The target is a tail fiber assembly protein from Enterobacter: MDNTYFYSAETNAFYVSSLMSDYEQAGTLPDDISEISNEWYEYLISGQATGKVITPDENGKPVLSEPEPPTPQELRDVAEGKKAQLMREAGEEIAILQDAADLGISTEEEDTTLLALRSYRVLLSRVDVDAPVWPEKP

The starting binder is a nanobody (VHH) of 118 residues: EVQLVESGGGLVQPGGSLRLSCTASGMIYRILIMGWYRQAPGNQRELAATITSDGTLKYADSVKGRFTISRDKNTVYLQMNSLKPEDTAVYYCHLNEIDPGRIPLPYWGQGTQVTVSS

In silico complex, binder last:
């Protein structure tokens, strides 16, 4: 209840009354702001949380829209990140199991898992990030 | 929270050069804009230069052609050439970050003194 919200189609952002003096002092307040209700702001943010995007309509009012599909570069970046994450996770599990084997205290189940994880990590290292096919984790 | 650390100020002769840097640290979601503002004694704080996340640059008329702003991730630089006594001021780093709530949140540094004097 303490804030009033404003929207700028130019920046596609919301400006709040409590920060208005800083925006003005810094010269970062757009010329095209218009007040919106708190209920509309909350509606938009809730829709964004479900994967929709906020864009201005033809009158400059913020509305929910469907997101654009990812570009090939964005898809590659996602695949690179997934590959790196899975490689790190496998390495951490392998290191523990390898220590147990080296110390002579591993179980037969742990030895089997170690071999499976090492094979899995080799397959991960070969994943082509431009056309990923992910191996199944044991 | 976000913290800004400036460096690179000092005393320089007219015509000289300085390079300011400012690094943002802490929990930063996404930087929308970073920049440099300056305040001489007795004056209001004024924009010197800004750079947006998409690379759009803005300079005050008084520094255009002499100052160059650039950014590398969470660090912003201000290259100041052909310095004049009128450039003497405290230079403040500024940024707005934006999170899923899409409200720009402003942060300011403590400032670094630049003095241009013969």
């Amino acid at each position: 209840m303490d804030n009033t919200y404003f929207y700028s189609a130019e920046t596609n952002a919301f400006y709040v009354s409590s920060l208005m003096s800083d925006y003005e002092q810094a010269g970062t307040l757009p010329d095209d702001i218009s007040e919106i209700s708190n209920e509309w702001y909350e509606y938009l943010i809730s829709g964004q949380a479900t994967g929709k995007v906020i864009t201005p309509d033809e009158n400059g009012k913020p509305v929910l829209s469907e997101p654009e599909p990812p570009t090939p570069q964005e898809l590659r970046d996602v695949a690179e990140g997934k590959k790196a994450q899975l490689m790190r996770e496998a390495g951490e599990e392998i290191a523990i199991l390898q220590d147990a084997a080296d110390l002579g205290i591993s179980t037969e189940e742990e030895d089997t898992t170690l071999l499976a994880l090492r094979s899995y990590r080799v397959l991960l290292s070969r994943v082509d990030v431009d056309a990923p096919v992910w191996p199944e984790k044991p | 929270e976000v913290q800004l650390v400036e460096s690179g100020g000092g005393l320089v002769q007219p015509g000289g050069s300085l390079r300011l840097s400012c690094t943002a640290s802490g929990m930063i979601y996404r930087i929308l804009i970073m920049g440099w503002y300056r305040q001489a004694p007795g004056n209001q704080r004024e924009l010197a230069a800004t750079i947006t996340s998409d690379g759009t640059l803005k300079y005050a008329d008084s520094v255009k052609g002499r100052f160059t702003i650039s950014r590398d991730k969470n660090t912003v630089y201000l290259q100041m050439n052909s310095l004049k006594p009128e450039d003497t001021a405290v230079y403040y780093c500024h940024l707005n970050e934006i999170d899923p709530g899409r409200i720009p949140l402003p942060y300011w540094g403590q400032g670094t003194q630049v003095t241009v004097s013969s």

Residues are numbered sequentially along each chain, rather than by an antibody scheme. All structures here are computed, so read every effect on binding as a prediction and never as a measurement.

The site on the target centers on a strand running from N12 to V16, flanked by a helical stretch bearing D22, Y23 and A26 and another bearing Y41, I45 and Q48. The nanobody reaches it mainly through its third binding loop, CDR3. Binder R102 pairs its backbone with that of target F14, while binder I103, P104 and P106 rest against the strand and the residues beyond it. From the nanobody's framework, Y37 hydrogen-bonds to the backbone of target A26, and W108 to target D22.

What happens with H94→N and P100→S? In the starting binder, H94 grazes target D22, A26 and T28, and P100 hydrogen-bonds through its backbone to target Q48.

Result: Predicted binding is weaker, so the start remains the working design. S100 keeps the backbone bond, but N94 only brushes target T28, and binder Y37 loses its hold on target A26. That loss may outweigh the gains, which include a salt bridge from binder K58 to target E10.

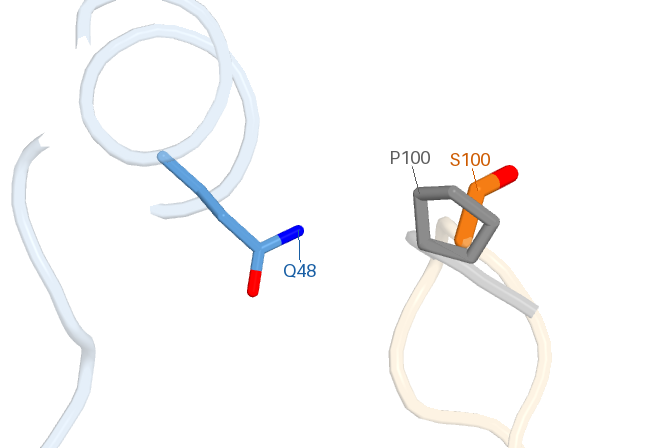
P100→S beside target Q48, with the old side chain in gray, the new one in orange and the target in blue. These views use one predicted model apiece and draw its polar contacts as dashes; some don't hold up in repeat predictions, and the text doesn't count them.

How does the loop respond to I103→K and P104→W? I103 lies against target F14 and V16. P104 touches target A13 and Y15, and its backbone bonds to target Y23.

Result: Predicted affinity decreases sharply, and the variant cannot be placed reliably on the target. With no contacts to read, we can only infer that a charge on a hydrophobic patch, a bulky ring in place of proline, or both, spoil the fit.

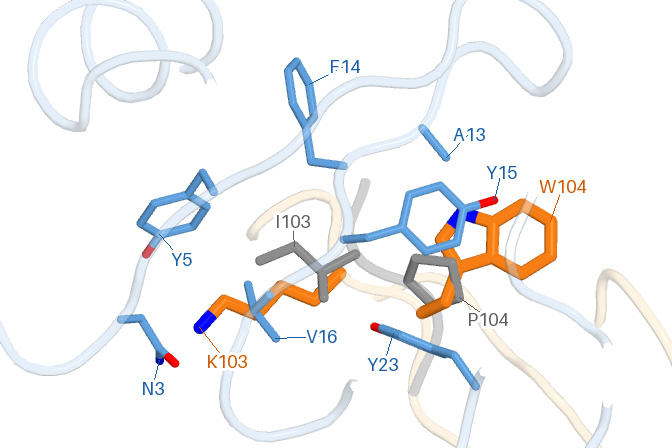
I103→K and P104→W, overlaid on the working design's pose near target F14, Y15, V16 and Y23.

What about R102→K with P106→S? Besides its backbone pairing, R102 bonds to the backbone of target N12 and lies against target N12, F14 and Q48. P106 rests on target L19 and D22.

Result: The pair is predicted to impair binding severely, leaving no dependable model of the complex. Lysine keeps the charge but lacks arginine's flat, hydrogen-bonding guanidinium group, and serine lacks proline's rigid ring. Either difference could matter.

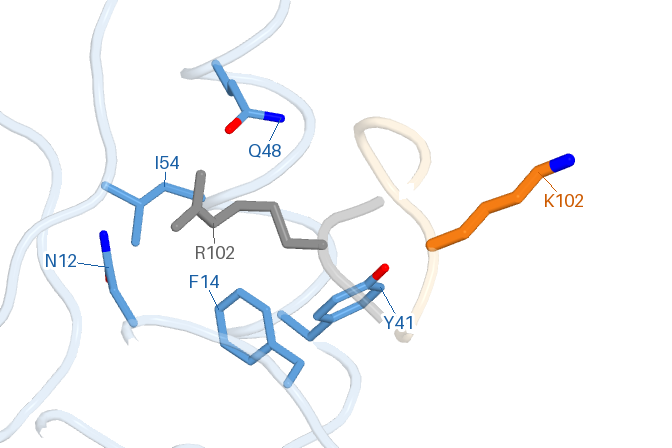
R102→K, overlaid on the working design's pose among target N12, F14 and Q48.

Suppose the changes are P100→R and P104→H: what follows? The first proline makes a backbone bond to target Q48, and the second sits against target A13 and Y15.

Result: Predicted binding is far weaker, and the binder's position is uncertain. Replacing both prolines may loosen the loop, or the polar histidine ring may sit poorly beside target Y15.

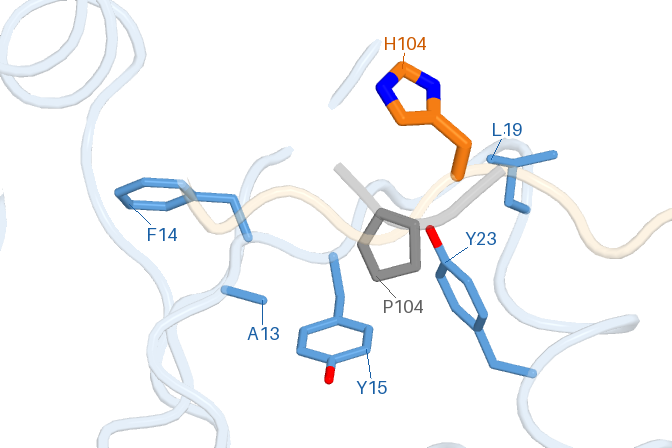
P104→H, overlaid on the working design's pose near target A13, Y15 and Y23.

What do I103→M and P106→R do? They replace the side chains that cover target F14 and V16, and target L19 and D22, respectively.

Result: Predicted affinity decreases greatly, with no trustworthy bound arrangement. Although methionine is hydrophobic and arginine could in principle pair with target D22, both are long and flexible, and may lack the shapes these spots need.

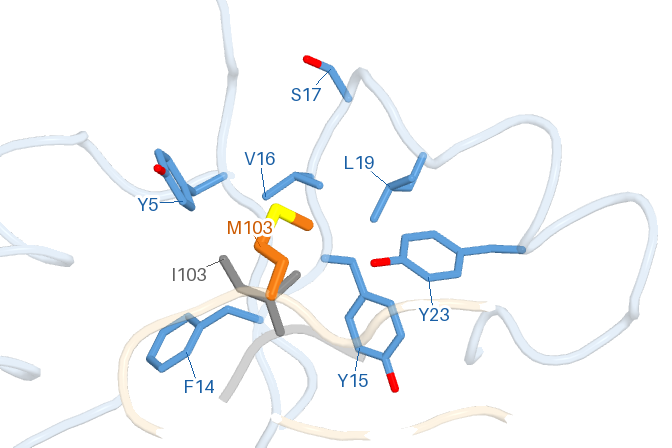
I103→M, overlaid on the working design's pose near target Y5, F14 and V16.

How do P100→H and I103→W fare? P100 meets target Q48 through its backbone, whereas I103 meets target F14 and V16 with its side chain.

Result: This variant has much weaker predicted binding and settles into no clear position. Tryptophan may be too large for the isoleucine's place, though its effect cannot be separated from the histidine's.

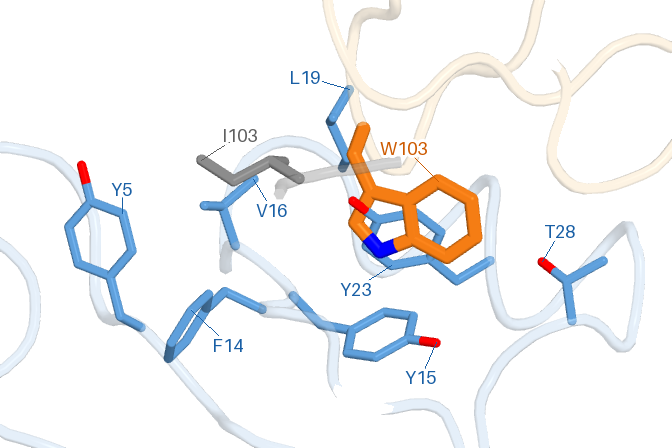
I103→W, overlaid on the working design's pose near target Y5, F14 and V16.

What comes of N96→S with P100→I? N96 only skims target T28, and P100 has its backbone bond to target Q48.

Result: Predicted binding is stronger, and both changes enter the working design. S96 makes no lasting contact, I100 keeps the backbone bond, and binder R45 gains a hydrogen bond to target Q25. Contacts at the changed positions do not explain the gain, which might come from a subtle shift in how the loop sits.

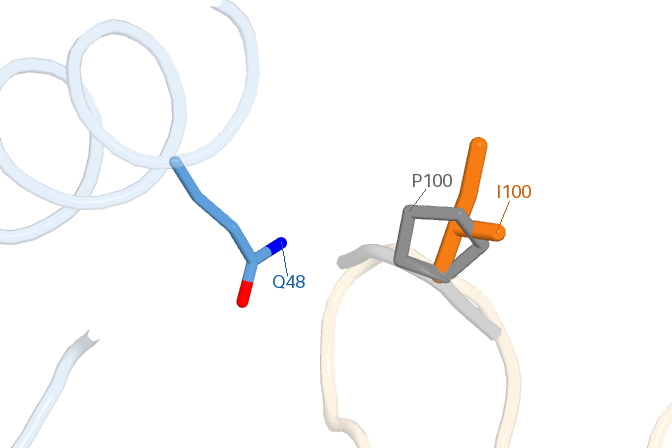
P100→I next to target Q48.

On this new background, what is the effect of R102→M and P106→A? R102 hydrogen-bonds to target N12 and touches target F14 and Q48, while P106 still covers target L19 and D22.

Result: The changes are predicted to impair binding greatly, and no reliable complex emerges. Methionine cannot reproduce arginine's side-chain hydrogen bonds, and alanine offers less surface and rigidity than proline, so both are plausible causes.

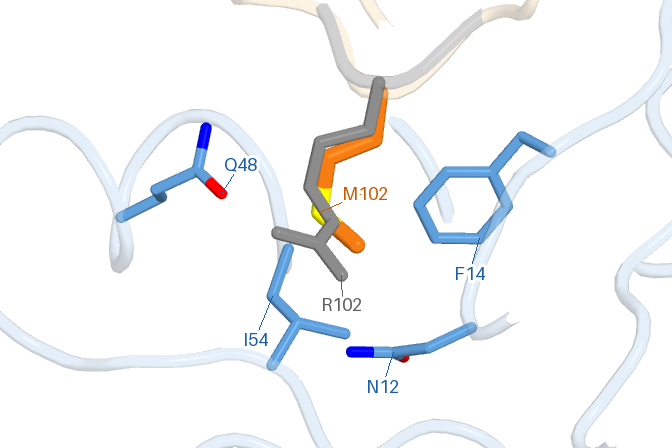
R102→M among target N12, F14, Q48 and I54.

What would you expect from I98→S and G101→Y? I98 lightly touches target A13, and the backbone of G101 bonds to target Y41.

Result: Predicted affinity decreases steeply. Y101 keeps the bond and adds contact with target I45, but S98 has no stable partner. Binder I103 also leaves target Y41, and binder R45 loses its bond to target Q25. Tyrosine may distort a bend that glycine makes easily, or the loop may miss the support of I98.

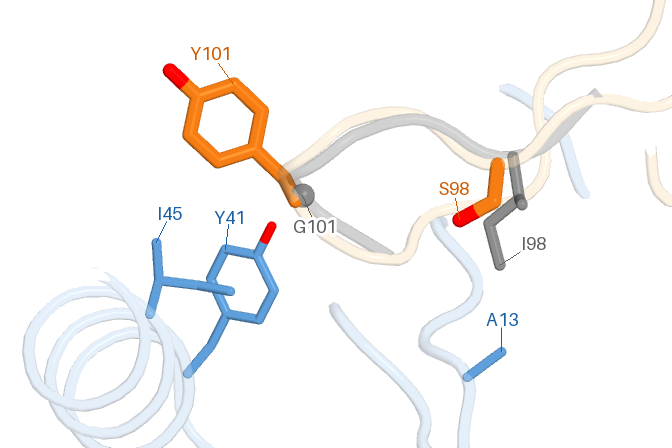
I98→S and G101→Y with target A13, Y41 and I45.

How does the site receive R102→W and P106→Y? These put aromatic rings where arginine meets target N12, F14 and Q48, and where proline meets target L19 and D22.

Result: Predicted binding is far weaker, with no placement firm enough to inspect. The rings may crowd the interface, and tryptophan is unlikely to copy arginine's bonding to target N12.

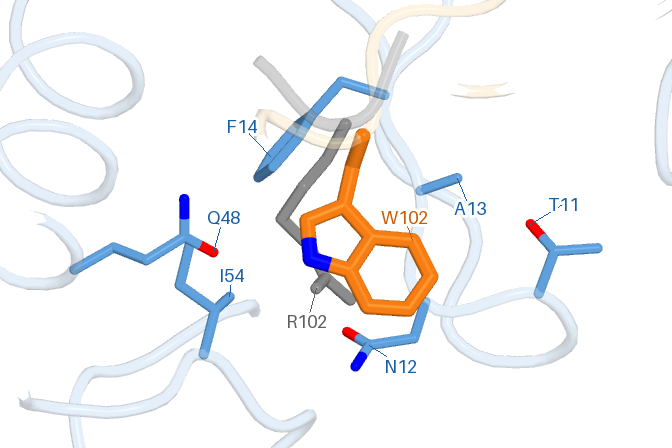
R102→W, overlaid on the working design's pose among target N12, F14, Q48 and I54.

What if R102→F comes with I103→N? R102 bonds to target N12 and leans on target F14. In the working design, I103 nestles among target Y5, F14, V16 and Y41.

Result: A large decrease in affinity is predicted, and the bound geometry is unresolved. A likely reading is that polarity ends up misplaced, with no side-chain donor at 102 and an amide facing a hydrophobic patch at 103.

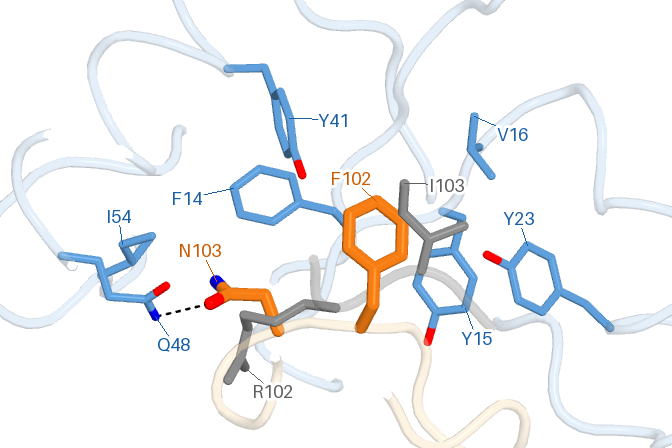
R102→F and I103→N near target F14, V16, Y41 and Q48.

Where do R102→P and P104→L lead? R102 engages target N12, F14 and Q48, while P104 touches target A13 and Y15 and bonds to target Y23.

Result: Predicted binding is weaker, and the working design stands. P102 retains the backbone bond and contact with target F14 but gives up target N12 and Q48. L104 lies against target Y15 and Y23 and adds its own backbone bond to target F14. The losses at 102 may outweigh any benefit at 104.

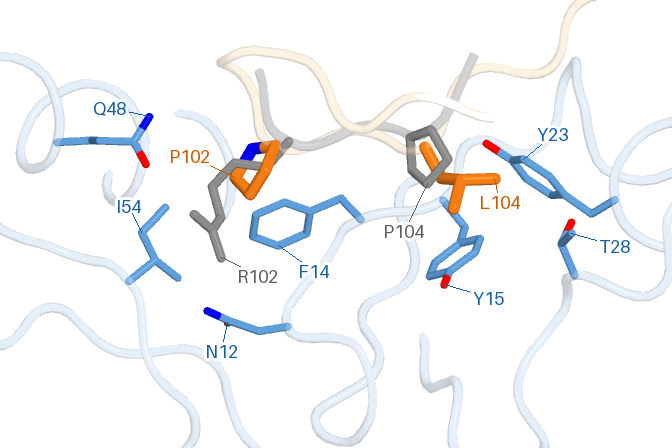
R102→P and P104→L with target N12, F14, Y15, Y23 and Q48.

What follows from S96→N and P104→V? The first restores the starting residue where serine has no regular partner. The second replaces the proline resting on target A13 and Y15.

Result: Predicted affinity increases, and this variant becomes the working design. N96 now hydrogen-bonds to target T28. V104 fits against target Y15 and Y23, keeps the bond to Y23, and pairs its backbone with target F14. Unlike proline, valine has a backbone NH to donate, which probably extends the pairing along the target strand. Neighbors adjust too: binder I98 settles on target A13 and binder R102 reaches target I54, while some contacts go, including that of binder I103 with target F14. Neither change can take sole credit.

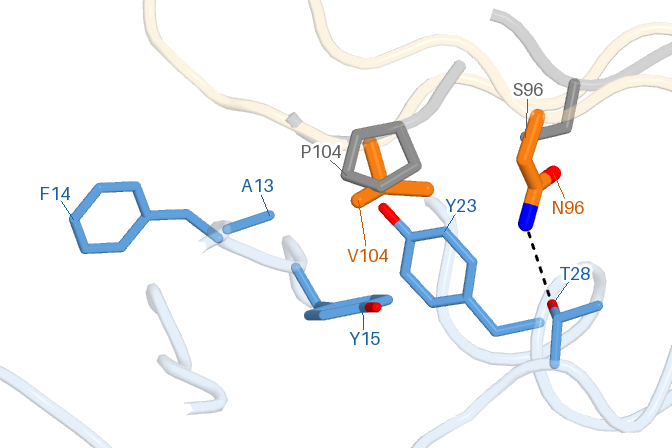
S96→N and P104→V with target F14, Y15, Y23 and T28.

How do V104→M and P106→Y compare with that? V104 sits against target Y15 and Y23, and P106 against target L19 and D22.

Result: Together they are predicted to impair binding severely. M104 keeps the backbone bonds but no longer presses on target Y23. Y106 shifts to target Y23, A26 and T28, bonding to T28, while binder N96 and W108 lose their bonds to target T28 and D22, respectively. The tyrosine appears to make contacts at its neighbors' expense.

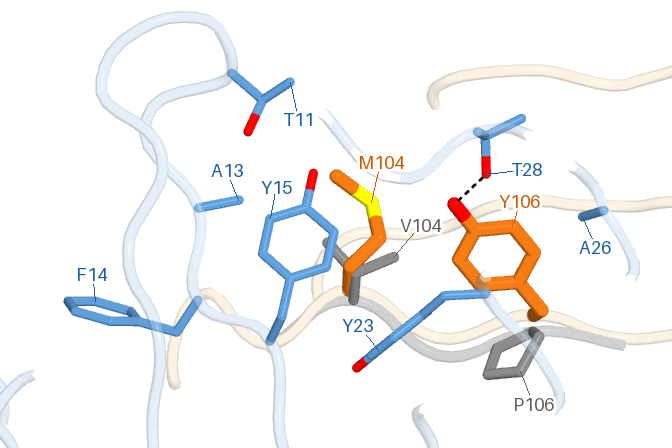
V104→M and P106→Y with target Y15, Y23, A26 and T28.

And what of V104→I with P106→V? The side chain on target Y15 and Y23 grows by one carbon, and the ring on target L19 and D22 becomes a branched chain.

Result: Predicted binding is much weaker. I104 keeps valine's contacts and adds target A13, while V106 trades target L19 for Y23. Binder N96 loses its bond to target T28, and binder I98 slips off target A13. These modest shifts do not fully explain so large an effect, and losing proline's rigidity may contribute.

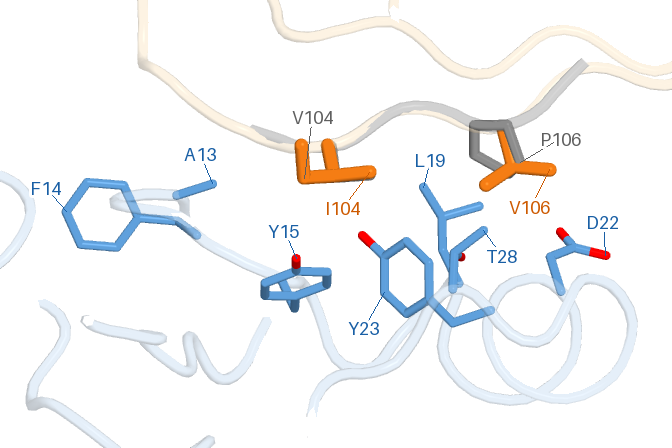
V104→I and P106→V with target A13, Y15, L19, D22 and Y23.

What happens with I98→L and G101→S? I98 now rests on target A13, and G101 bonds through its backbone to target Y41.

Result: Predicted affinity is essentially unchanged, so the working design is kept. L98 only grazes target A13, S101 preserves the bond, and binder P106 picks up target Y23. Glycine thus seems dispensable at 101, at least with a small replacement and leucine at 98.

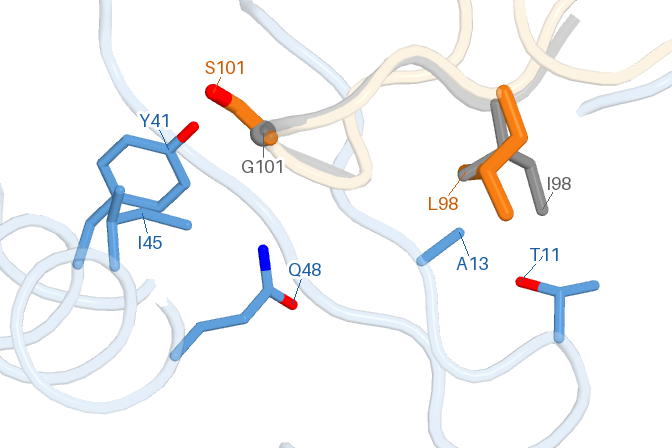
I98→L and G101→S near target A13, Y41, I45 and Q48.

The best design overall carries P100→I and P104→V, with position 96 back at its original asparagine. Its predicted binding is far stronger than the start's, and its interface is modeled with confidence.

Its sequence is: EVQLVESGGGLVQPGGSLRLSCTASGMIYRILIMGWYRQAPGNQRELAATITSDGTLKYADSVKGRFTISRDKNTVYLQMNSLKPEDTAVYYCHLNEIDIGRIVLPYWGQGTQVTVSS

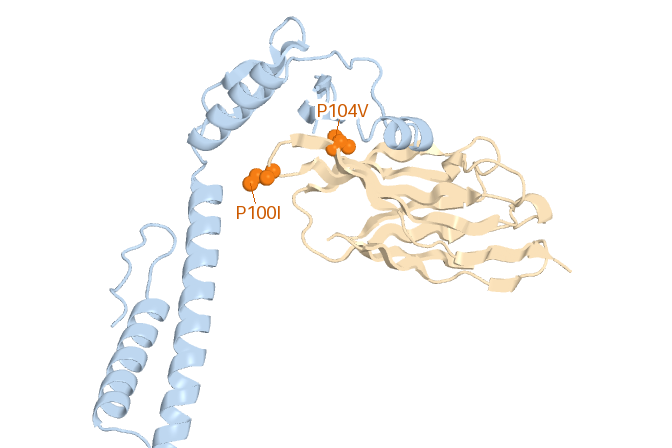
The whole final complex, with the target in pale blue, the binder in pale orange and the side chains that differ from the start as orange spheres.

For this target, the predictions favor a CDR3 that pairs backbone to backbone with target F14 through binder positions 102 and 104. At 104 they favor valine, which supplies a backbone NH and a compact hydrophobic side chain for target Y15 and Y23. Leucine, methionine and isoleucine make the same backbone bonds, but appear only in paired changes with weaker predicted binding, so those bonds alone are no guarantee.

Around that pairing, the predictions favor arginine at 102 for target N12, F14 and I54, isoleucine at 103 for target V16 and Y41, and proline at 106 for target L19 and D22. Every variant replacing one of these has lower predicted affinity, although each also carries a second change. In support, binder N96 bonds to target T28, and framework Y37 and W108 hold target A26 and D22.

Binder positions 100 and 101 bond through their backbones to target Q48 and Y41 and allow some variety, with isoleucine favored at 100 and a small residue at 101, alongside an aliphatic side chain at 98. The predictions argue against bulky aromatic rings at 101 to 104 or at 106, against charged or polar side chains at 103, and against new contacts that displace those already holding the loop along the target strand.